Designing a minibinder for the RcoM 2 LytTR domain

The target is the HTH LytTR-type domain of the heme-containing CO-sensing transcriptional regulator RcoM 2 from Paraburkholderia xenovorans.

Target sequence: IPVYRKSRVILIDLKDIVRFQGDGHYTTIVTKDERYLSNLSLADLELRLDSSVYLRVHRSHIVSLPYAVELVKLDESVNLVMDDAEQTQVPVSRSRTAQLKELLGV

Starting binder sequence: SDFFYNIPERFLQVFRGLRAEADRARDADELRRAVRRYRRRAERLFDLMRRRVAGAGSEAEAERGRRSIRFNRTVFDMALENAEEAIRRLERQ

In silico complex, binder last:
Amino acid sequence: IPVYRKSRVILIDLKDIVRFQGDGHYTTIVTKDERYLSNLSLADLELRLDSSVYLRVHRSHIVSLPYAVELVKLDESVNLVMDDAEQTQVPVSRSRTAQLKELLGV
Amino acid sequence: SDFFYNIPERFLQVFRGLRAEADRARDADELRRAVRRYRRRAERLFDLMRRRVAGAGSEAEAERGRRSIRFNRTVFDMALENAEEAIRRLERQ
């Protein structure tokens, strides 16, 4: 995935990416060690990424399933704990929670 | 498909199998028996995971195992809640 850093294009290996986070202007690509900015929207990324590995879980988040290491149950939704440096909890939207439950058989 | 790489296939089989039993059951006692069977299967898998944690060669490996146990316990508890709700629906028939 190409990213921009100090006016350069840097290619990031997809397998190193833990998650993508959007803020409406840019997408932050999070690896275990660093963060990068991309001009690609989460919608564009979702179309390009292998959906068996990368899942759009929220309007602001795409996660890499190999890096999802815990699930935190909430009243009507769940958070995923991601294996990045901060052990970030990523919210799963209510509509995406139902999808995840169906896929898990719950 | 493997939607959660950190959920062993044998656990997915437990979760999905119990859901299928809940969908097919025609009386509450039938489903209660299924819940007991799947609980025993899950507890055997949790026992295996706990043994692997106890035998881990590093704290990093042990913590990964403990995290996996918590993950699968949370999902199994959700599967049980779904099945218990189905039992209550069958009892109201």
């Amino acid at each position: 995935i190409p990213v921009y850093r100090k006016s350069r294009v840097i290619l990031i290996d997809l397998k190193d990416i833990v998650r993508f986070q959007g803020d409406g202007h840019y997408t932050t690509i999070v690896t275990k060690d660093e963060r990068y900015l991309s001009n690609l929207s989460l919608a564009d990324l979702e179309l390009r990424l292998d959906s068996s590995v990368y899942l759009r879980v929220h309007r602001s988040h795409i996660v890499s399933l190999p890096y999802a290491v815990e699930l935190v149950k909430l009243d009507e939704s769940v958070n995923l704990v991601m294996d990045d440096a901060e052990q970030t909890q990523v919210p799963v939207s209510r509509s995406r929670t139902a999808q995840l439950k169906e896929l898990l058989g719950v | 498909s493997d939607f959660f790489y950190n959920i062993p296939e044998r656990f997915l089989q437990v979760f999905r199998g119990l859901r299928a039993e809940a969908d097919r059951a025609r009386d509450a006692d039938e489903l209660r028996r299924a819940v007991r069977r799947y609980r025993r299967r899950a507890e055997r898998l949790f026992d295996l995971m706990r043994r692997r944690v106890a035998g881990a060669g590093s704290e990093a490996e042990a913590e990964r195992g403990r995290r996996s146990i918590r993950f699968n316990r949370t999902v199994f508890d959700m599967a049980l809640e779904n099945a218990e709700e189905a039992i209550r629906r069958l009892e109201r028939q």

All structures and effects described here are computed predictions, and none has been confirmed by experiment.

1. Q: What do p.Arg19Glu in the binder's first helix and p.Arg67Glu in its third do to the starting design? A: Predicted binding is greatly reduced, and the complex cannot be modelled reliably. Binder Arg19 starts with a salt bridge to target Glu102, and binder Arg67 with one to target Asp83 and a hydrogen bond to target Gln87. Reversing both charges probably turns attraction into repulsion. The start remains the working design.

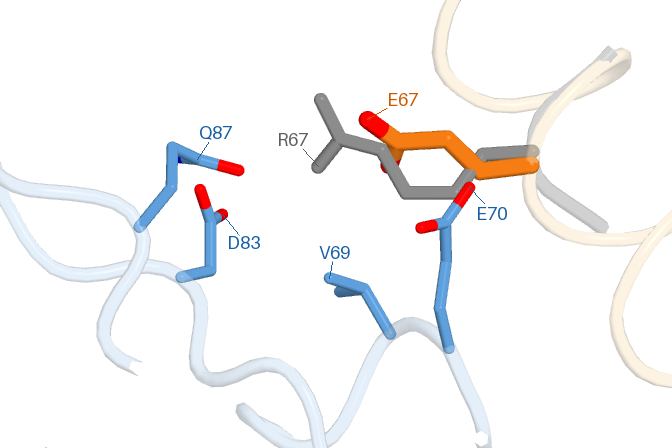
p.Arg67Glu overlaid on the earlier pose near target Val69, Glu70, Asp83 and Gln87, with the old side chain gray, the new one orange and target residues blue. Only one of the repeated predictions is pictured each time, with dashes for its possible hydrogen bonds; some don't hold up in repeat predictions, and the text doesn't count them.

2. Q: How do p.Val75Ile and p.Asn82Ile, both in the third helix, fare? A: Predicted binding is improved, and this becomes the working design. Binder Ile82 rests against target Val106, which asparagine only grazed, plausibly a better hydrophobic match. Binder Ile75 meets target Leu104 more lightly than valine did. The pose also shifts, bringing binder Pro8 and Leu12 onto target Pro66 and breaking salt bridges to target Glu70 and Glu102, so neither change earns sole credit.

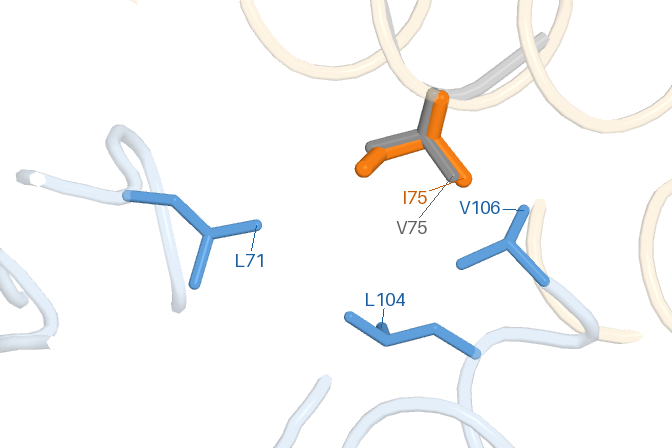
p.Val75Ile near target Leu71, Leu104 and Val106, with the old binder overlaid on the new pose.

3. Q: What follows from p.Arg64Tyr and p.Arg67Leu in the third helix? A: The predicted effect is strongly negative, with no dependable pose. In the working design, binder Arg64 pairs with target Asp83 and binder Arg67 with target Glu70. Neither replacement is charged, so losing these salt bridges is a likely cause.

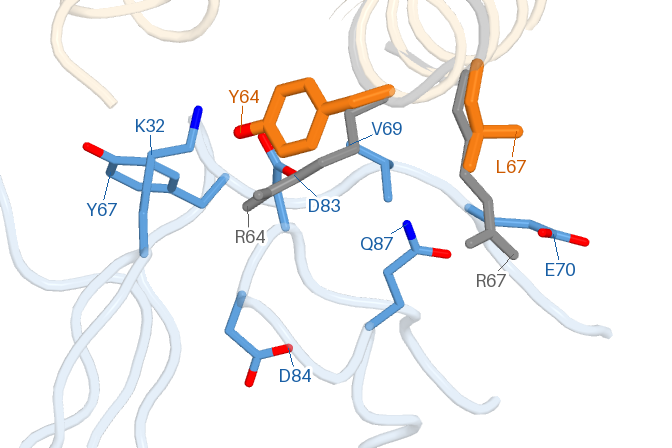
p.Arg64Tyr and p.Arg67Leu overlaid on the earlier pose near target Glu70, Asp83 and Gln87.

4. Q: And p.Tyr5Phe in the first helix with p.Arg67Gln? A: Predicted binding is sharply reduced, and the binder's placement is uncertain. Binder Tyr5 lies against target Lys15 and Tyr67, and phenylalanine keeps its ring but not its hydroxyl. Glutamine might preserve binder Arg67's hydrogen bond to target Gln87, but not its salt bridge. The charge is the likelier loss, though neither change is tested alone.

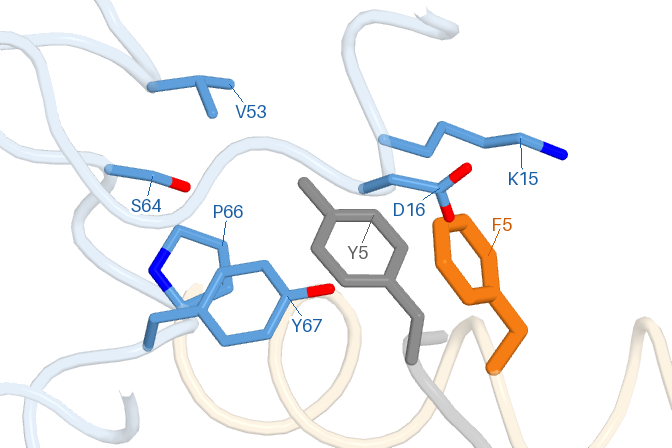
p.Tyr5Phe overlaid on the earlier pose near target Lys15, Pro66 and Tyr67.

5. Q: What happens with p.Arg16Tyr and p.Arg19Met in the first helix? A: The predicted effect is large and negative, leaving no trustworthy pose. Binder Arg16 hydrogen-bonds to the backbone of target Ser52 and Leu103, and binder Arg19 to that of target Val106. A rigid tyrosine and a nonpolar methionine are probably ill suited to these exposed backbone groups.

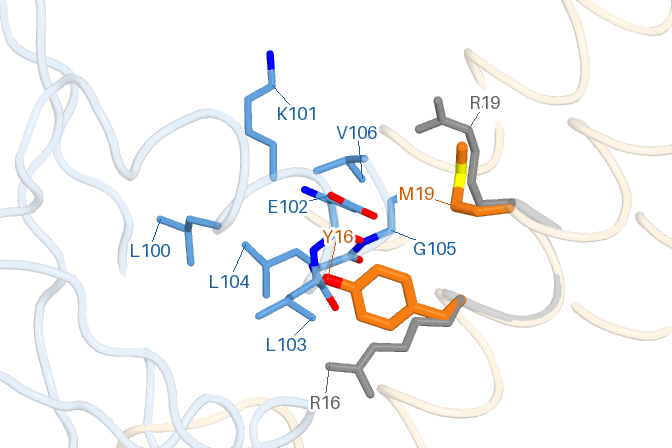
p.Arg16Tyr and p.Arg19Met overlaid on the earlier pose near target Leu103, Gly105 and Val106.

6. Q: How does p.Arg64Tyr do alongside p.Met78Ile in the third helix? A: Predicted binding is much reduced, without a credible pose. Tyrosine cannot replace binder Arg64's salt bridge to target Asp83, and branched isoleucine may not reach target Val106 as flexible binder Met78 does. Either could be responsible.

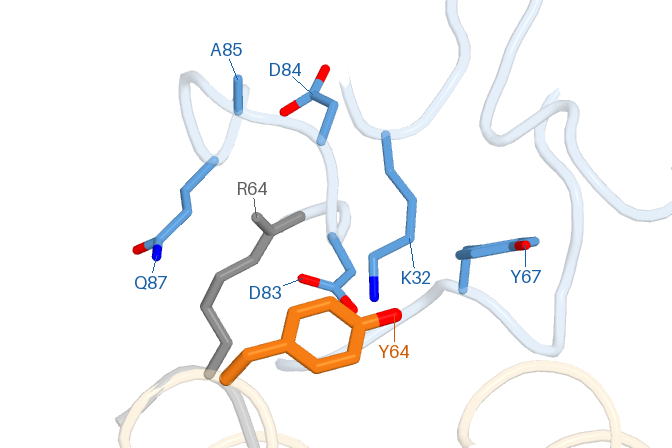
p.Arg64Tyr overlaid on the earlier pose near target Lys32, Asp83 and Gln87.

7. Q: What about p.Ile7Val in the first helix and p.Ala79Ser in the third? A: The predicted effect is positive, and the variant becomes the working design. Binder position 7 has no consistent target contact before or after, and binder Ser79 only brushes target Gly105 and Val106, as alanine did. Elsewhere, binder Tyr5 gains contact with target Val53 and binder Arg67 with target Gln87. The changed residues' own contacts do not explain the gain.

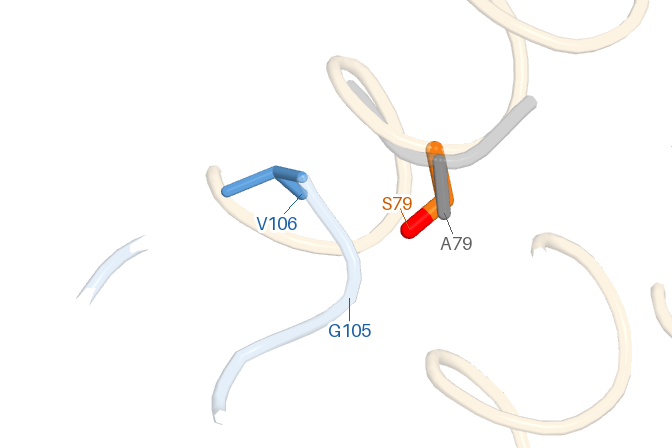
p.Ala79Ser near target Gly105 and Val106.

8. Q: What comes of p.Arg64Tyr with p.Ser68Glu, its neighbour one helical turn away? A: Predicted binding is heavily reduced, and no reliable pose emerges. The salt bridge from binder Arg64 to target Asp83 is again removed. Binder Ser68 only skims target Val69, and a larger, acidic glutamate may be unwelcome beside that nonpolar side chain.

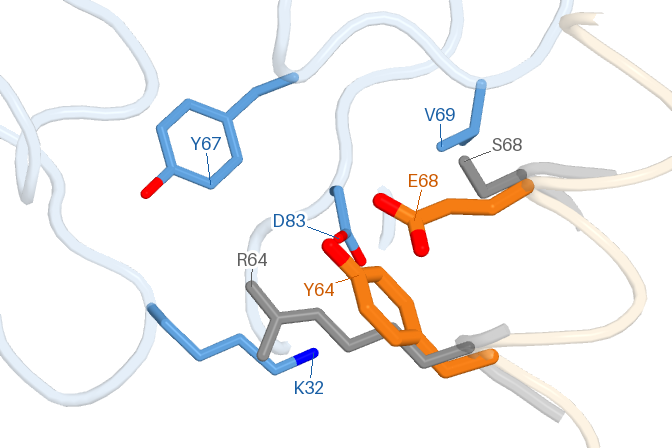
p.Arg64Tyr and p.Ser68Glu overlaid on the earlier pose near target Lys32, Val69 and Asp83.

9. Q: How do p.Glu9Asn and p.Arg19Thr in the first helix fare? A: Predicted binding is improved, and both enter the working design. Binder Asn9 settles against target Pro66, which glutamate scarcely reached. Binder Thr19 hydrogen-bonds to the backbone of target Gly105, replacing arginine's bond to target Val106, and binder Ile75 closes onto target Leu104. Shorter, neutral side chains may allow a snugger fit, though their contributions cannot be separated.

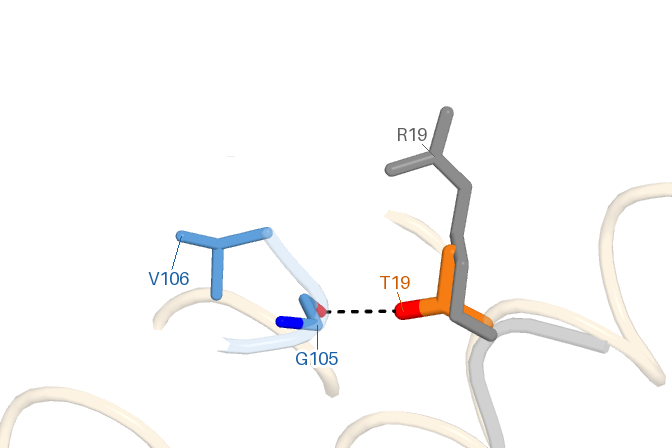
p.Arg19Thr near target Gly105 and Val106.

10. Q: What is the effect of p.Arg64Lys and p.Ile75Leu in the third helix? A: The predicted effect is strongly negative, and the pose is unresolved. Lysine keeps the charge of binder Arg64 but lacks the forked tip that suits target Asp83. Leucine branches differently from binder Ile75 and may fit target Leu104 less well. Shape appears to matter at one or both sites.

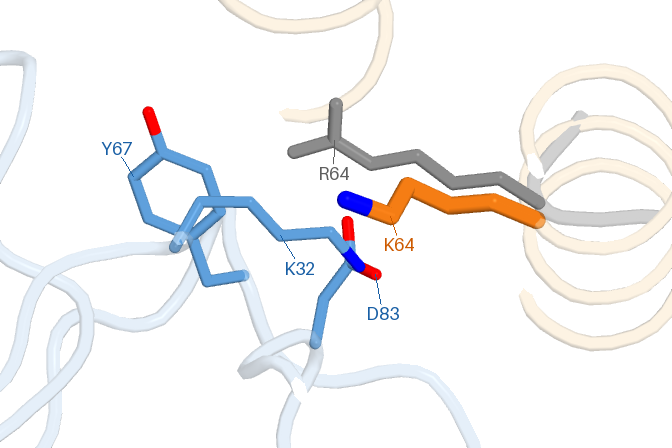
p.Arg64Lys overlaid on the earlier pose near target Lys32, Tyr67 and Asp83.

11. Q: And p.Arg64Lys with p.Phe71Trp, also in the third helix? A: Again predicted binding is greatly reduced, with no dependable placement. Binder Phe71 lies along target Ala68, Val69, Glu70 and Leu71, where tryptophan may be too bulky. Lysine, shared with the previous variant, could equally be the cause.

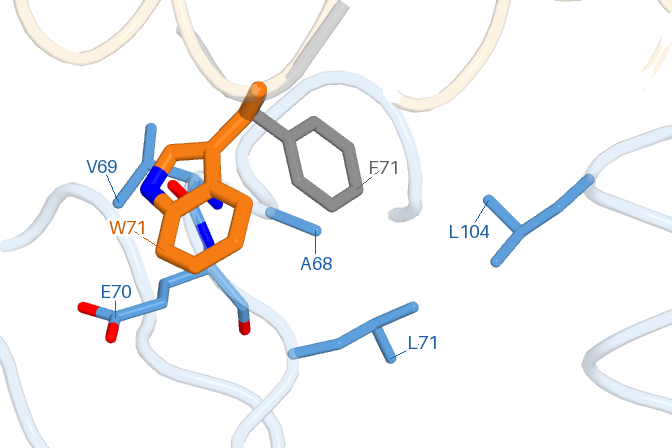
p.Phe71Trp overlaid on the earlier pose near target Ala68, Val69, Glu70 and Leu71.

12. Q: What do p.Asn9Lys and p.Arg16Gln do in the first helix? A: Predicted binding is reduced. Binder Lys9 keeps the contact with target Pro66, and binder Gln16 keeps the backbone hydrogen bonds to target Ser52 and Leu103. Binder Arg67 loses its hydrogen bond to target Gln87, which may contribute, but the changed positions offer no clear explanation.

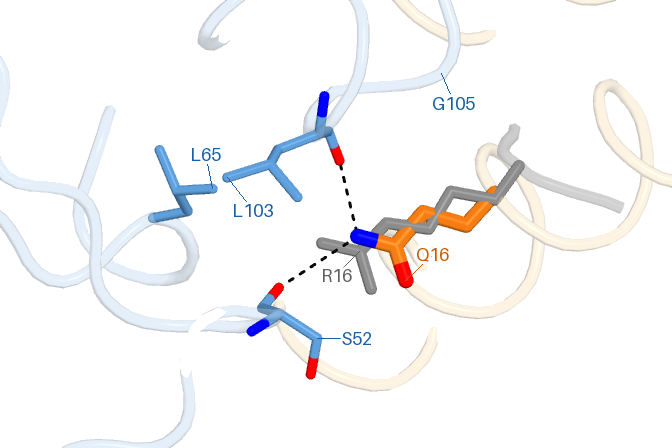
p.Arg16Gln near target Ser52 and Leu103.

13. Q: How does the binder respond to p.Arg16Asn and p.Ile82Leu? A: The predicted effect is severely negative, and no pose can be trusted. Asparagine is probably too short to bridge the backbone of target Ser52 and Leu103 as binder Arg16 does. Leucine may also disturb the fit of binder position 82 against target Val106.

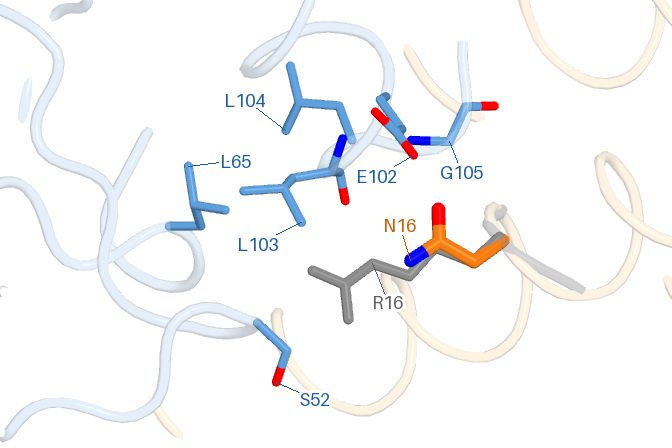
p.Arg16Asn overlaid on the earlier pose near target Ser52 and Leu103.

14. Q: What results from p.Pro8Tyr in the first helix with p.Arg64Asn? A: Predicted binding is much reduced. Binder Tyr8 keeps proline's contact with target Pro66, reaches target Val53 and Leu65, and hydrogen-bonds to the backbone of target Ser52. However, binder Asn64 offers hydrogen bonds to target Asp83 and Gln87 in place of a salt bridge, and binder Tyr5 and Asn9 lose contact with target Tyr67 and Pro66, respectively. These losses seem to outweigh the additions.

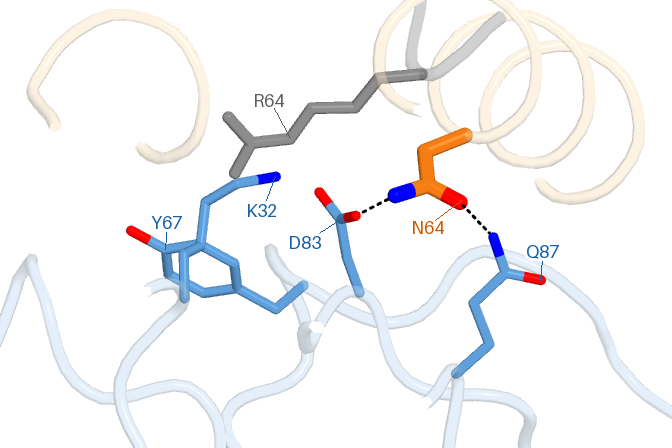
p.Arg64Asn near target Lys32, Asp83 and Gln87.

15. Q: What about p.Tyr5Lys together with p.Arg16Asn? A: The predicted effect is large and negative, and the binder docks differently. Binder position 5 leaves target Lys15, Pro66 and Tyr67 for a faint contact with target Gly105 and Val106. Binder Asn16 lies against target Ala68 and Val69, without arginine's backbone bonds. Together, the ring and the long hydrogen-bond donor may hold the first helix in place.

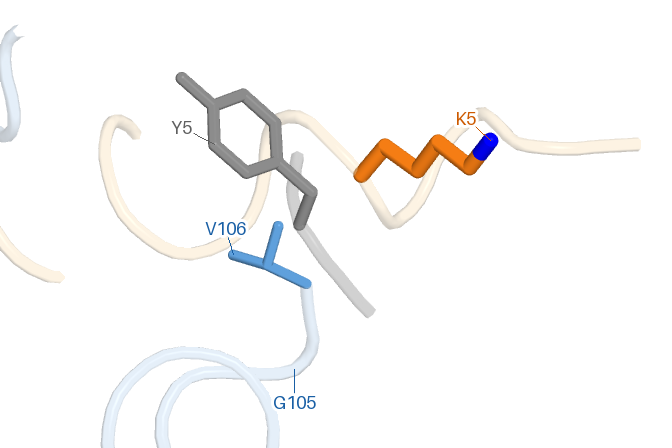
p.Tyr5Lys near target Gly105 and Val106, with the old binder overlaid on the new pose.

16. Q: How do p.Pro8Gly and p.Phe15Ile in the first helix fare? A: Predicted binding is sharply reduced. Without the proline ring, binder position 8 hardly meets target Pro66. Binder Ile15 contacts target Gly105 more firmly than phenylalanine did, but binder Ile75 loses its hold on target Leu104. Weaker hydrophobic packing is a plausible cause.

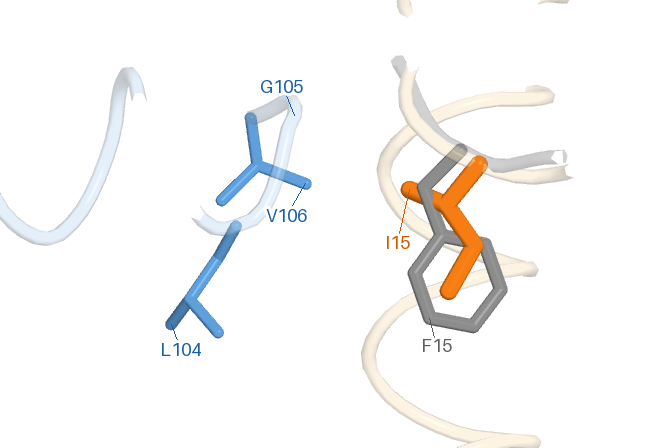
p.Phe15Ile near target Leu104, Gly105 and Val106.

17. Q: What happens with p.Arg16Gln and p.Thr19Arg? A: The predicted effect is strongly negative. Binder Gln16 retains the backbone bonds, while the restored binder Arg19 bonds to the backbone of target Val106 instead of Gly105. On the third helix, binder Arg67 loses its salt bridge to target Asp83. The drop exceeds that of variant 12, hinting that threonine suits position 19, although those variants also differ at position 9.

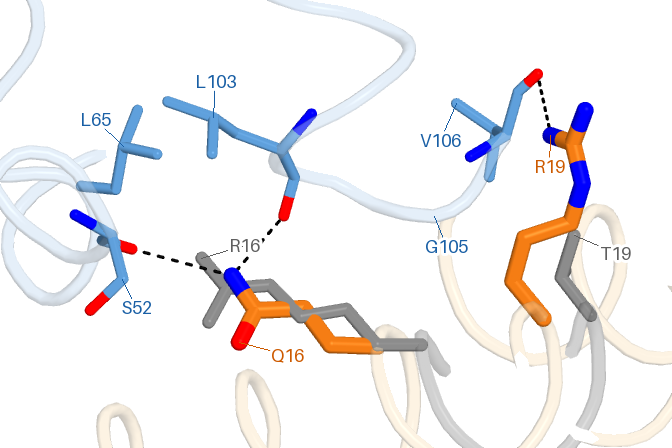
p.Arg16Gln and p.Thr19Arg near target Ser52, Leu103, Gly105 and Val106.

18. Q: What do p.Pro8Val and p.Ile82Phe bring? A: Predicted binding is greatly reduced. Binder Val8 still meets target Pro66, but binder Phe82 has no lasting target contact, perhaps because its ring fits poorly where isoleucine met target Val106. Binder Asn9 and Leu12 also lose contact with target Pro66 and Leu65, respectively, so the cause may be shared.

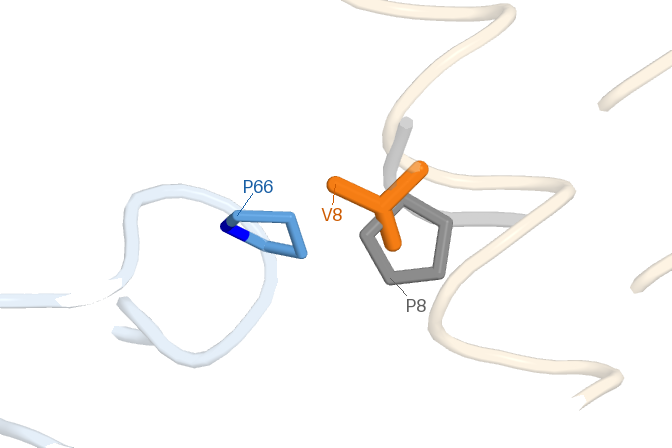
p.Pro8Val near target Pro66.

The best design overall is variant 9, with a confidently modelled interface and much better predicted binding than the start. It carries p.Ile7Val, p.Glu9Asn, p.Arg19Thr, p.Val75Ile, p.Ala79Ser and p.Asn82Ile.

Final sequence: SDFFYNVPNRFLQVFRGLTAEADRARDADELRRAVRRYRRRAERLFDLMRRRVAGAGSEAEAERGRRSIRFNRTIFDMSLEIAEEAIRRLERQ

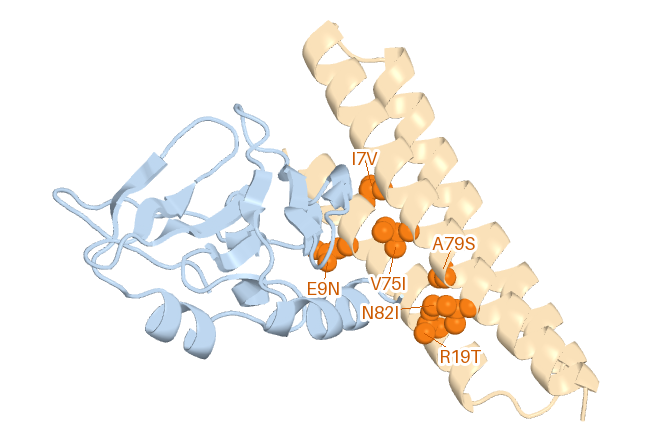
The final complex, with the target pale blue, the binder pale orange and side chains that differ from the start as orange spheres.

Because changes come in pairs, the preferences at individual positions are inferences. On the binder's first helix, the predictions favor aromatic Tyr5, compact Pro8, neutral Asn9 and nonpolar Leu12 around target Pro66. They also favor hydrogen-bond donors facing the target backbone: long Arg16 for target Ser52 and Leu103, and short Thr19 for target Gly105.

On the third helix, they favor binder Arg64 and Arg67 beside target Asp83 and Gln87, and binder Phe71 along the strand from target Val69 to Leu71. Aliphatic binder Ile75, Met78 and Ile82 cover target Leu104 and Val106.

The predictions argue against replacing binder Arg16, Arg64 or Arg67, since every variant that does so fares worse, even with lysine at 64. They also discourage bulkier rings at binder positions 71 and 82, and the loss of the rings at 5 and 8.